A two-helix minibinder on a bacterial DUF4440 domain

The surface covered by the binder was mostly a stretch of β-strands, rich in valine, leucine and isoleucine and bordered by loops and charged side chains. It belonged to a bacterial DUF4440 domain-containing protein, and a 63-residue minibinder laid two helices across it.

Target sequence: MPATSPAEMHLRFAEAFNRGDRESLLALYEPEATYVAGPEQLATGTAQLSAAFQQLLALKGHLALDTRFVSQCGDLALLIGDWSLTGAGSDGKAMVLHGNSVQVARRQADGSWRFVIDIPSGERILR

Starting binder sequence: MNPIQRQLAARLLEALDEVNDDIENGEASEEERDLFVEWFLDAVGEHREEFLRAYERRLRRRR

In silico complex, binder last:
């Protein structure tokens, strides 16, 4: 289900993520969107994004994603969210990750919204 | 800037060209655009001065 406003994008992302729906996740991104998959890992384009999301979904975690800030400027929107991912880690121990996402979205010709830039940032809880 | 930061800056600058068109059409304002840039740079926290110089060069081209 497409996002029809910037404010819906985090809801649509979390719904698709939590049901494991990689195709719906990809539909929230422009085909040439830039996604920062890790500290020095950039995924650009549908194939690289699909691979990145396959890895994230393989964690079998539950995503909570709250919008902290949305600022729309014409056909662009800046979204900042707080997210947490909880579940079992690869060794069976509880996994908890948190982060602040920074995203830029763009309105499409059909009125839907898609991400152009997505920086999950992934702040570590442990220091 | 490292290569990732350079690609992010280029992508944002390309997207901002559409906002400049929105301003000429009355669908956005310069204040909204400048705030958008400021919020993005504050959120990502890196190479603010270099990005601002590139951003200002694009504004001069478009006015």

All structures and outcomes described here were computed rather than measured, with each predicted complex judged at its interface. Every candidate was made from the best design so far, called the parent, and compared with it.

1. Relative to the parent, here the starting design, mutating Glu18 to Gln did not appreciably alter the predicted association with the target. In the binder's first helix, Glu18 had formed a salt bridge with target Arg106 while lying near the like charge of target Asp75. The neutral amide gave up the bridge but hydrogen-bonded to Asp75, so loss and gain may have cancelled. Glu18 stayed.

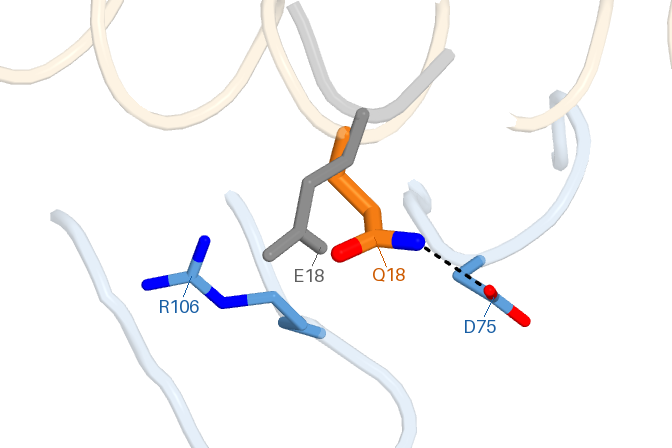
Glu18 to Gln beside target Asp75 and Arg106, with the old side chain gray, the new one orange and target residues blue. Each close-up shows one of several predicted models, with close polar atoms joined by dashes; the text goes by what most predictions agree on, which may be fewer bonds.

2. Against the target, the Leu8 to Ile variant was predicted to perform better than the parent. Leu8, in the first helix, had rested on target Val36 and Ile119. Isoleucine kept both and also reached Ile117, suggesting that its branched shape fitted this nonpolar patch more closely. Elsewhere, binder Glu18 moved clear of the like charge of target Asp75, and binder Asp22 lost its hydrogen bond to that residue's backbone. This candidate became the parent.

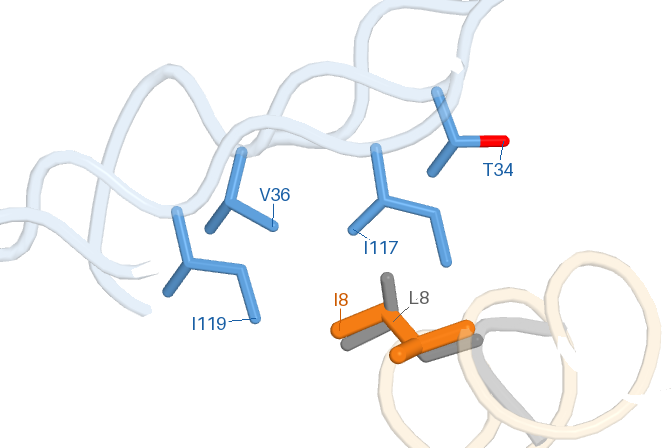
Leu8 to Ile with target Thr34, Val36, Ile117 and Ile119.

3. Phe36 to Tyr in the binder's second helix produced looser predicted binding than the parent's. The phenyl ring had lain against target Cys73, Leu76, Ala77, Leu78 and Val104. Tyrosine added a hydrogen bond to the Leu78 backbone but left Leu76 and Ala77, and the pose shifted. Binder Ile8 came away from target Ile117 and Ile119, and binder Arg11 lost a salt bridge to target Glu30. The new contacts apparently did not repay these losses, and the parent was retained.

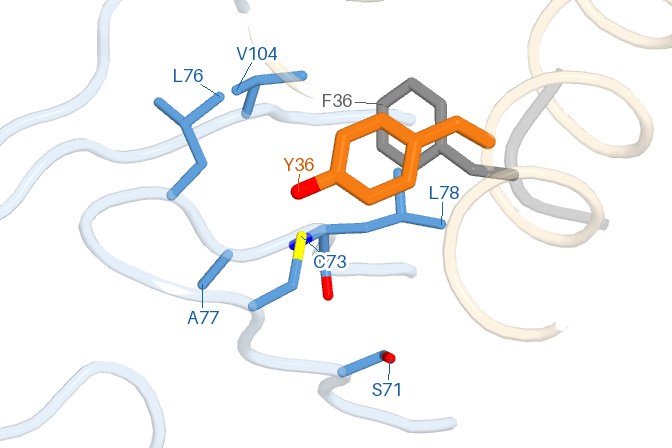
Phe36 to Tyr near target Cys73, Leu76, Leu78 and Val104, with the old binder laid onto the new pose.

4. After Arg11 to Lys, the binder showed parity with the parent in predicted affinity. Both side chains reached from the first helix to hydrogen-bond with the backbone of target Glu32 and to lie along Val116 and Ile117. Lysine lost the salt bridge to target Glu30 but also escaped the like charge of target Arg106, plausibly an even exchange. Arg11 was kept.

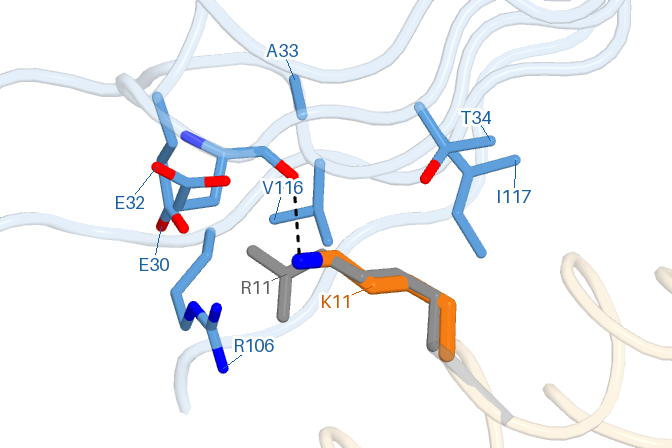
Arg11 to Lys among target Glu30, Glu32, Arg106, Val116 and Ile117.

5. Following Gln7 to Arg, predicted binding was essentially unaltered. Either residue leaned from the first helix onto target Leu42, and the added charge found no partner. The contact probably depended on the methylene groups that both side chains offer. The mutation was not carried forward.

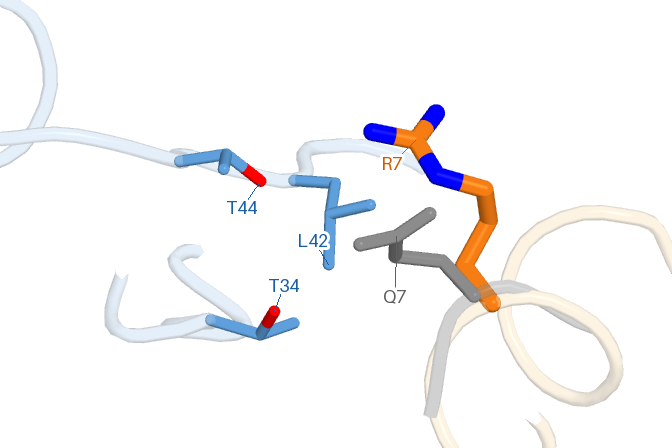
Gln7 to Arg beside target Thr34, Leu42 and Thr44.

6. Relative to the parent, Ala15 to Val weakened the predicted association. Valine kept alanine's contact with target Leu76 and added Val116, but farther along the first helix Ile4, Ile8 and Arg11 lost touch with target Leu42, Ile117 and Val116, respectively. A side chain that branches so near the backbone may have propped the helix away from the strands. The parent stood.

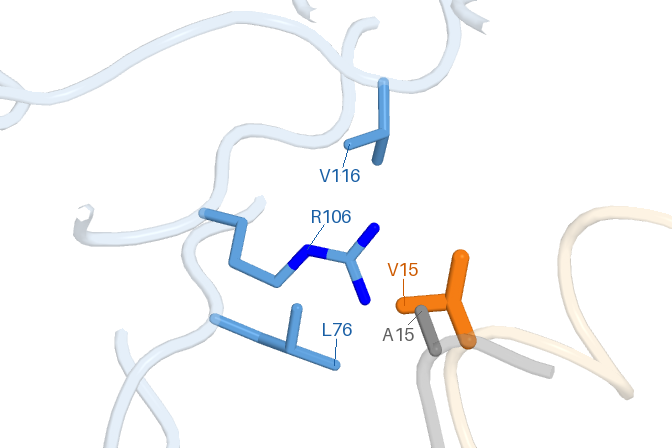
Ala15 to Val with target Leu76, Arg106 and Val116.

7. The variant carrying binder Glu32 to Met was predicted to perform far worse than the parent. This second-helix position touched target Cys73 with either side chain, but the pose shifted. Binder Ile8 left target Ile117 and Ile119 and met Leu42, while binder Arg11 traded its salt bridge with target Glu30 for a hydrogen bond to Thr34. The local contact did not explain so large a penalty. The candidate was dropped.

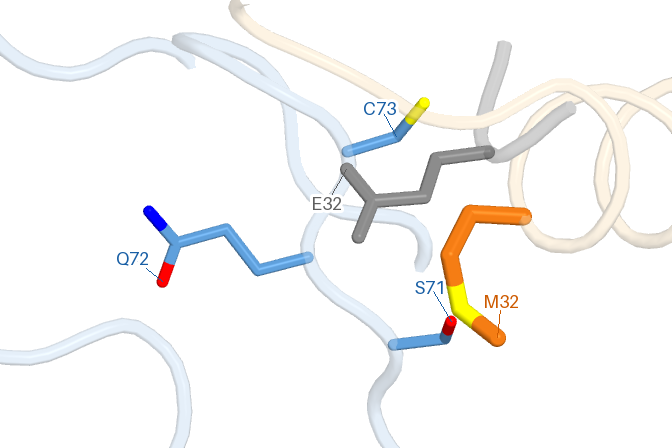
Binder Glu32 to Met beside target Ser71, Gln72 and Cys73.

8. Asp22 to Glu together with Phe36 to Tyr produced tighter predicted binding than the parent's. Tyr36 again hydrogen-bonded to the backbone of target Leu78, and Glu22, in the first helix, remained near the like charge of target Asp75. The pose shifted: binder Ile8 exchanged target Ile117 and Ile119 for Leu42, and binder Arg11 and Glu18 settled against target Thr34 and Leu76. Since Tyr36 alone had fared worse on the same parent, Glu22 evidently mattered in its company, though the contacts did not show why and Glu22 was never tried alone. Both mutations passed into the new parent.

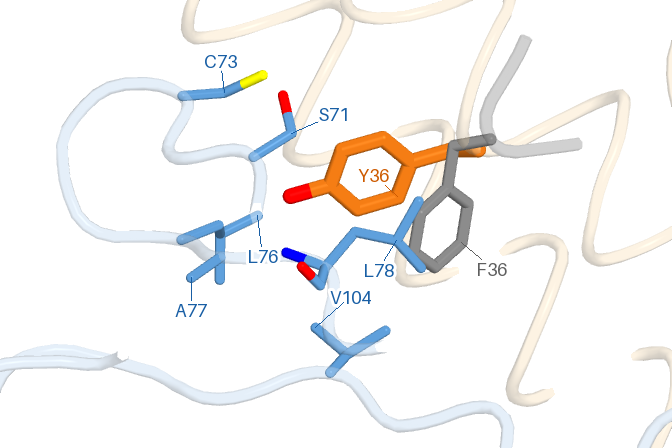
Phe36 to Tyr near target Cys73, Leu76, Leu78 and Val104, with the old binder laid onto the new pose.

9. After Asp42 to Glu, predicted affinity remained level with the parent's. Asp42, in the binder's second helix, had only grazed target Gly122, Glu123 and Arg124, and glutamate made no lasting contact. Binder Ile8 also slipped off target Leu42 without evident cost. The mutated position seemed peripheral, and Asp42 stayed.

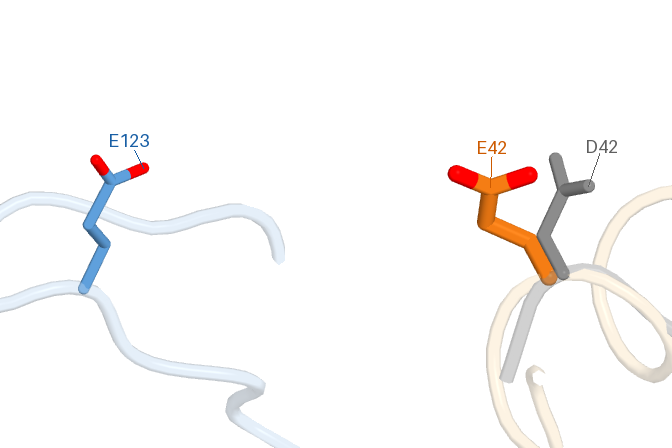
Binder Asp42 to Glu near target Glu123.

10. Following Leu12 to Lys, predicted binding was greatly reduced. Leu12 had pressed from the first helix onto target Ile117 and Ile119. The lysine variant could not be placed on the target with confidence, so its contacts were unknown. A likely cause was the cost of burying a charge against isoleucines, which offer nothing to replace its surrounding water. Leu12 was retained.

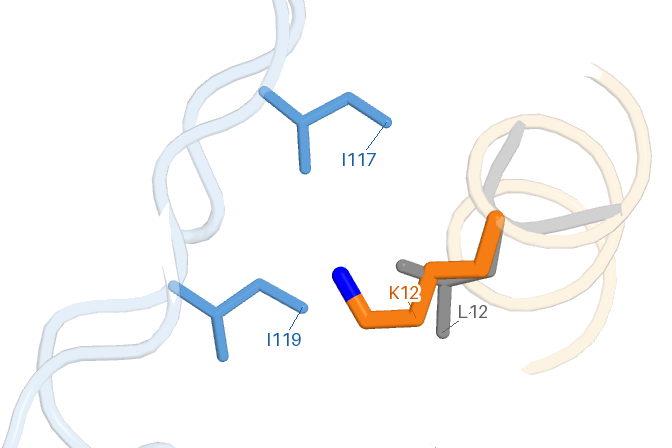
Leu12 to Lys at target Ile117 and Ile119, with the variant laid onto the earlier design's pose.

11. Relative to the present parent, binder Glu32 to Met greatly weakened the predicted association. Methionine again preserved the contact with target Cys73. This time binder Tyr36 parted from target Val104, binder Ala43 lost a backbone hydrogen bond to target Ile125, and binder His47 left target Leu126. A large penalty in both backgrounds suggested that the glutamate helped to seat the binder, by a means the contacts did not reveal. It stayed.

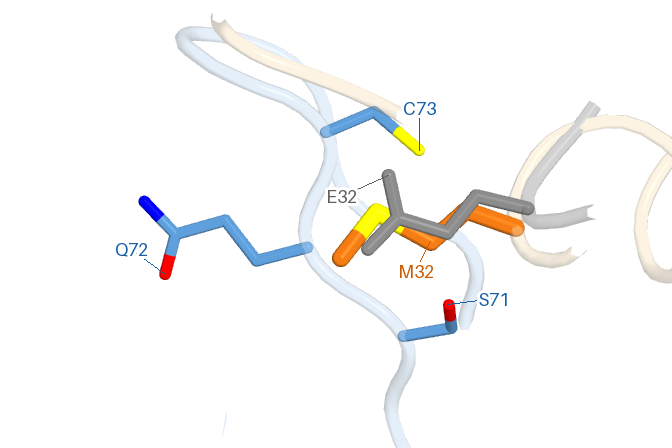
Binder Glu32 to Met with target Ser71, Gln72 and Cys73.

12. Against the target, the Phe40 to Ile variant was predicted to perform far worse than the parent. The ring had extended from the second helix to target Val102 and Val104, whereas isoleucine held no stable contact and presumably fell short of the strands. The hydrogen bonds from binder Tyr36 and Ala43 to the target backbone also disappeared. New contacts along the first helix did not compensate, and Phe40 was kept.

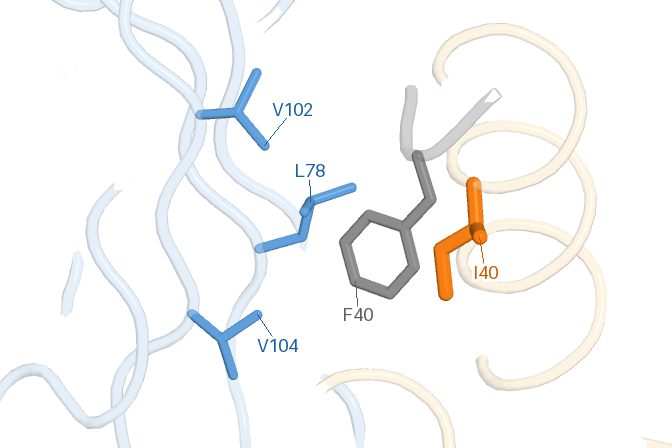
Phe40 to Ile over target Leu78, Val102 and Val104.

13. Ile4 to Ala produced much looser predicted binding than the parent's. Near the start of the first helix, Ile4 had lain against target Glu40, and alanine only brushed Glu40 and Leu42. Binder Ile8 lost target Leu126, and binder Tyr36 left target Val104 while gaining hydrogen bonds to the backbone of Ser71 and Leu76. The larger side chain may thus have steadied the whole interface from its edge. The parent was unchanged.

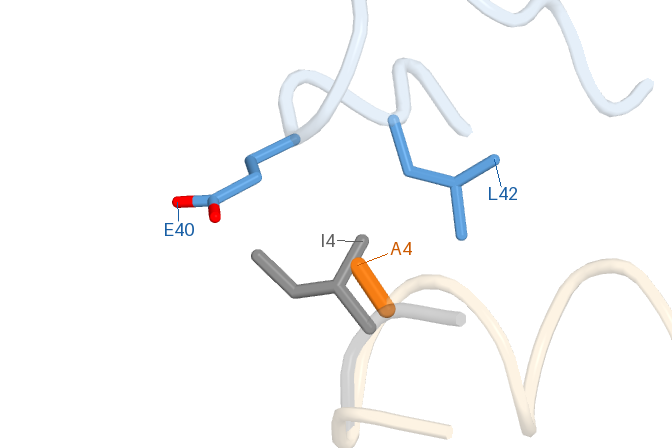
Ile4 to Ala beside target Glu40 and Leu42.

14. After Ala15 to Gln, the binder showed a gain in predicted affinity over the parent. Alanine had by now only skimmed target Leu76 and Ile117, while glutamine reached Val104 and lay firmly against Ile117. The gain came despite loss of the backbone hydrogen bond between binder Ala43 and target Ile125. A flexible side chain, unbranched near the backbone, may have filled space that valine could not use without disturbing the helix, although valine had been tried on an earlier parent. This candidate became the parent.

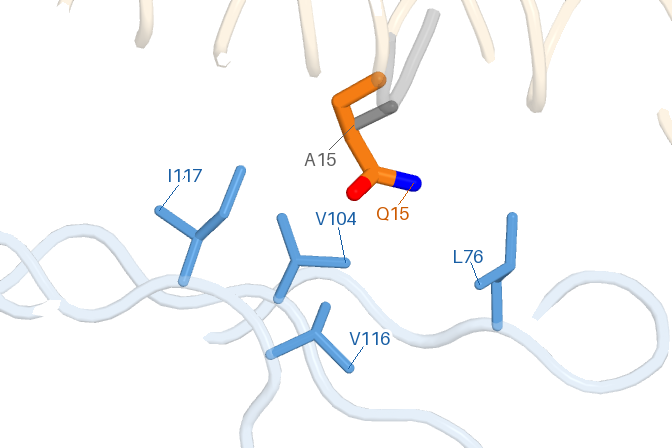
Ala15 to Gln among target Leu76, Val104, Val116 and Ile117.

15. Following Glu27 to Asn, predicted binding was enhanced. Glu27, in the loop between the binder's helices, had shared a backbone hydrogen bond with target Gly74, whereas asparagine only lightly touched Cys73 and Gly74. These contacts did not explain the gain. Removing a negative charge may have helped, since Glu27 had lain near target Asp75 in the starting design. Asn27 was carried forward.

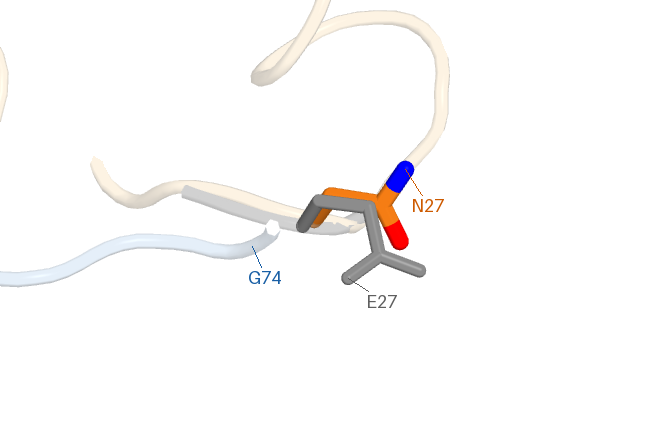
Glu27 to Asn beside target Gly74.

16. Relative to the parent, Gln5 to Asp combined with Glu46 to Tyr greatly weakened the predicted association. In the first helix, Asp5 kept glutamine's contact with target Leu126 and added a hydrogen bond to the Arg127 backbone. In the loop after the second helix, Glu46 had lain against target Arg127, while Tyr46 met Arg124 instead. Binder Asn2, Ile8 and Arg11 lost their holds on target Glu40, Leu42 and Thr34, and binder Glu22 approached the like charge of target Asp75. Neither mutation could be blamed separately, and neither was kept.

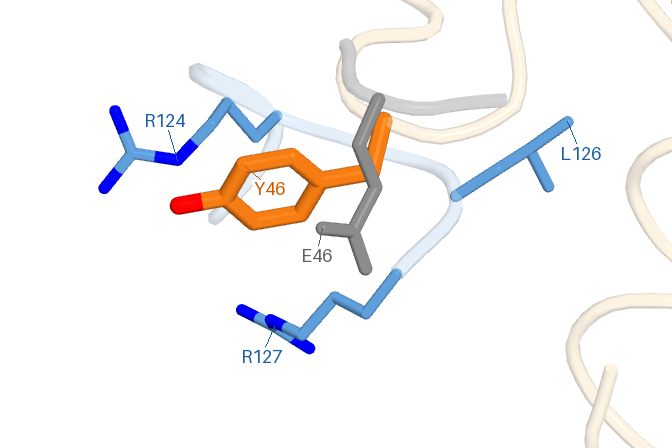
Glu46 to Tyr near target Arg124, Leu126 and Arg127, with the old binder laid onto the new pose.

17. The Gly45 to Trp variant was predicted to perform far worse than the parent. Gly45, in the loop after the second helix, had made no persistent contact with the target, yet its replacement left no reliable model of the complex. The loop may have needed a backbone conformation that favors glycine, or lacked room for an indole ring. Gly45 remained.

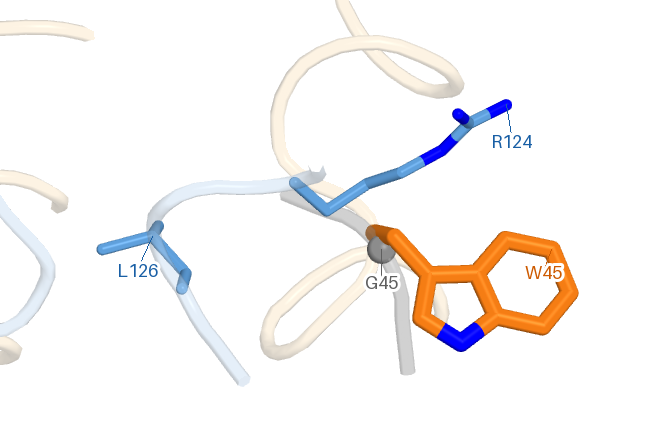
Gly45 to Trp near target Arg124 and Leu126, with the variant laid onto the earlier design's pose.

The best design was candidate 15, which carried Leu8 to Ile, Ala15 to Gln, Asp22 to Glu, Glu27 to Asn and Phe36 to Tyr. Its interface was modelled with confidence, and it was predicted to bind far better than the starting design.

Final binder sequence: MNPIQRQIAARLLEQLDEVNDEIENGNASEEERDLYVEWFLDAVGEHREEFLRAYERRLRRRR

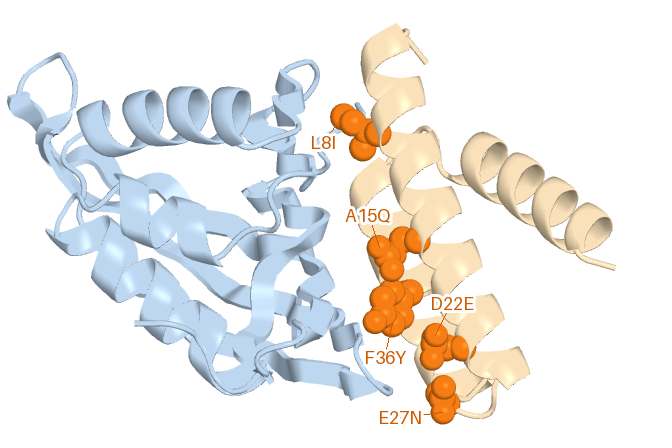
The final complex, with the target pale blue, the binder pale orange and side chains that differ from the start shown as orange spheres.

The predictions favored a binder that covered the target's nonpolar strands with well-fitted side chains. On the first helix, these were a bulky Ile4 at target Glu40, Ile8 on Val36, Leu42 and Leu126, an uncharged Leu12 on Ile117 and Ile119, and a long, flexible Gln15 on Val104 and Ile117. On the second, aromatic rings carried the interface: Phe40 on target Val102 and Val104, Trp39 (never varied) on Phe69, Ile80 and Val102, and Tyr36 at Leu78, where it was favored only alongside binder Glu22. The models also preferred glutamate at binder position 32, asparagine at 27 and glycine at 45, while positions 7, 11, 18 and 42 tolerated the polar exchanges tried. They disfavored a charge at binder position 12, smaller side chains at 4 and 40, valine at 15, methionine at 32, tryptophan at 45 and the pairing of Asp5 with Tyr46.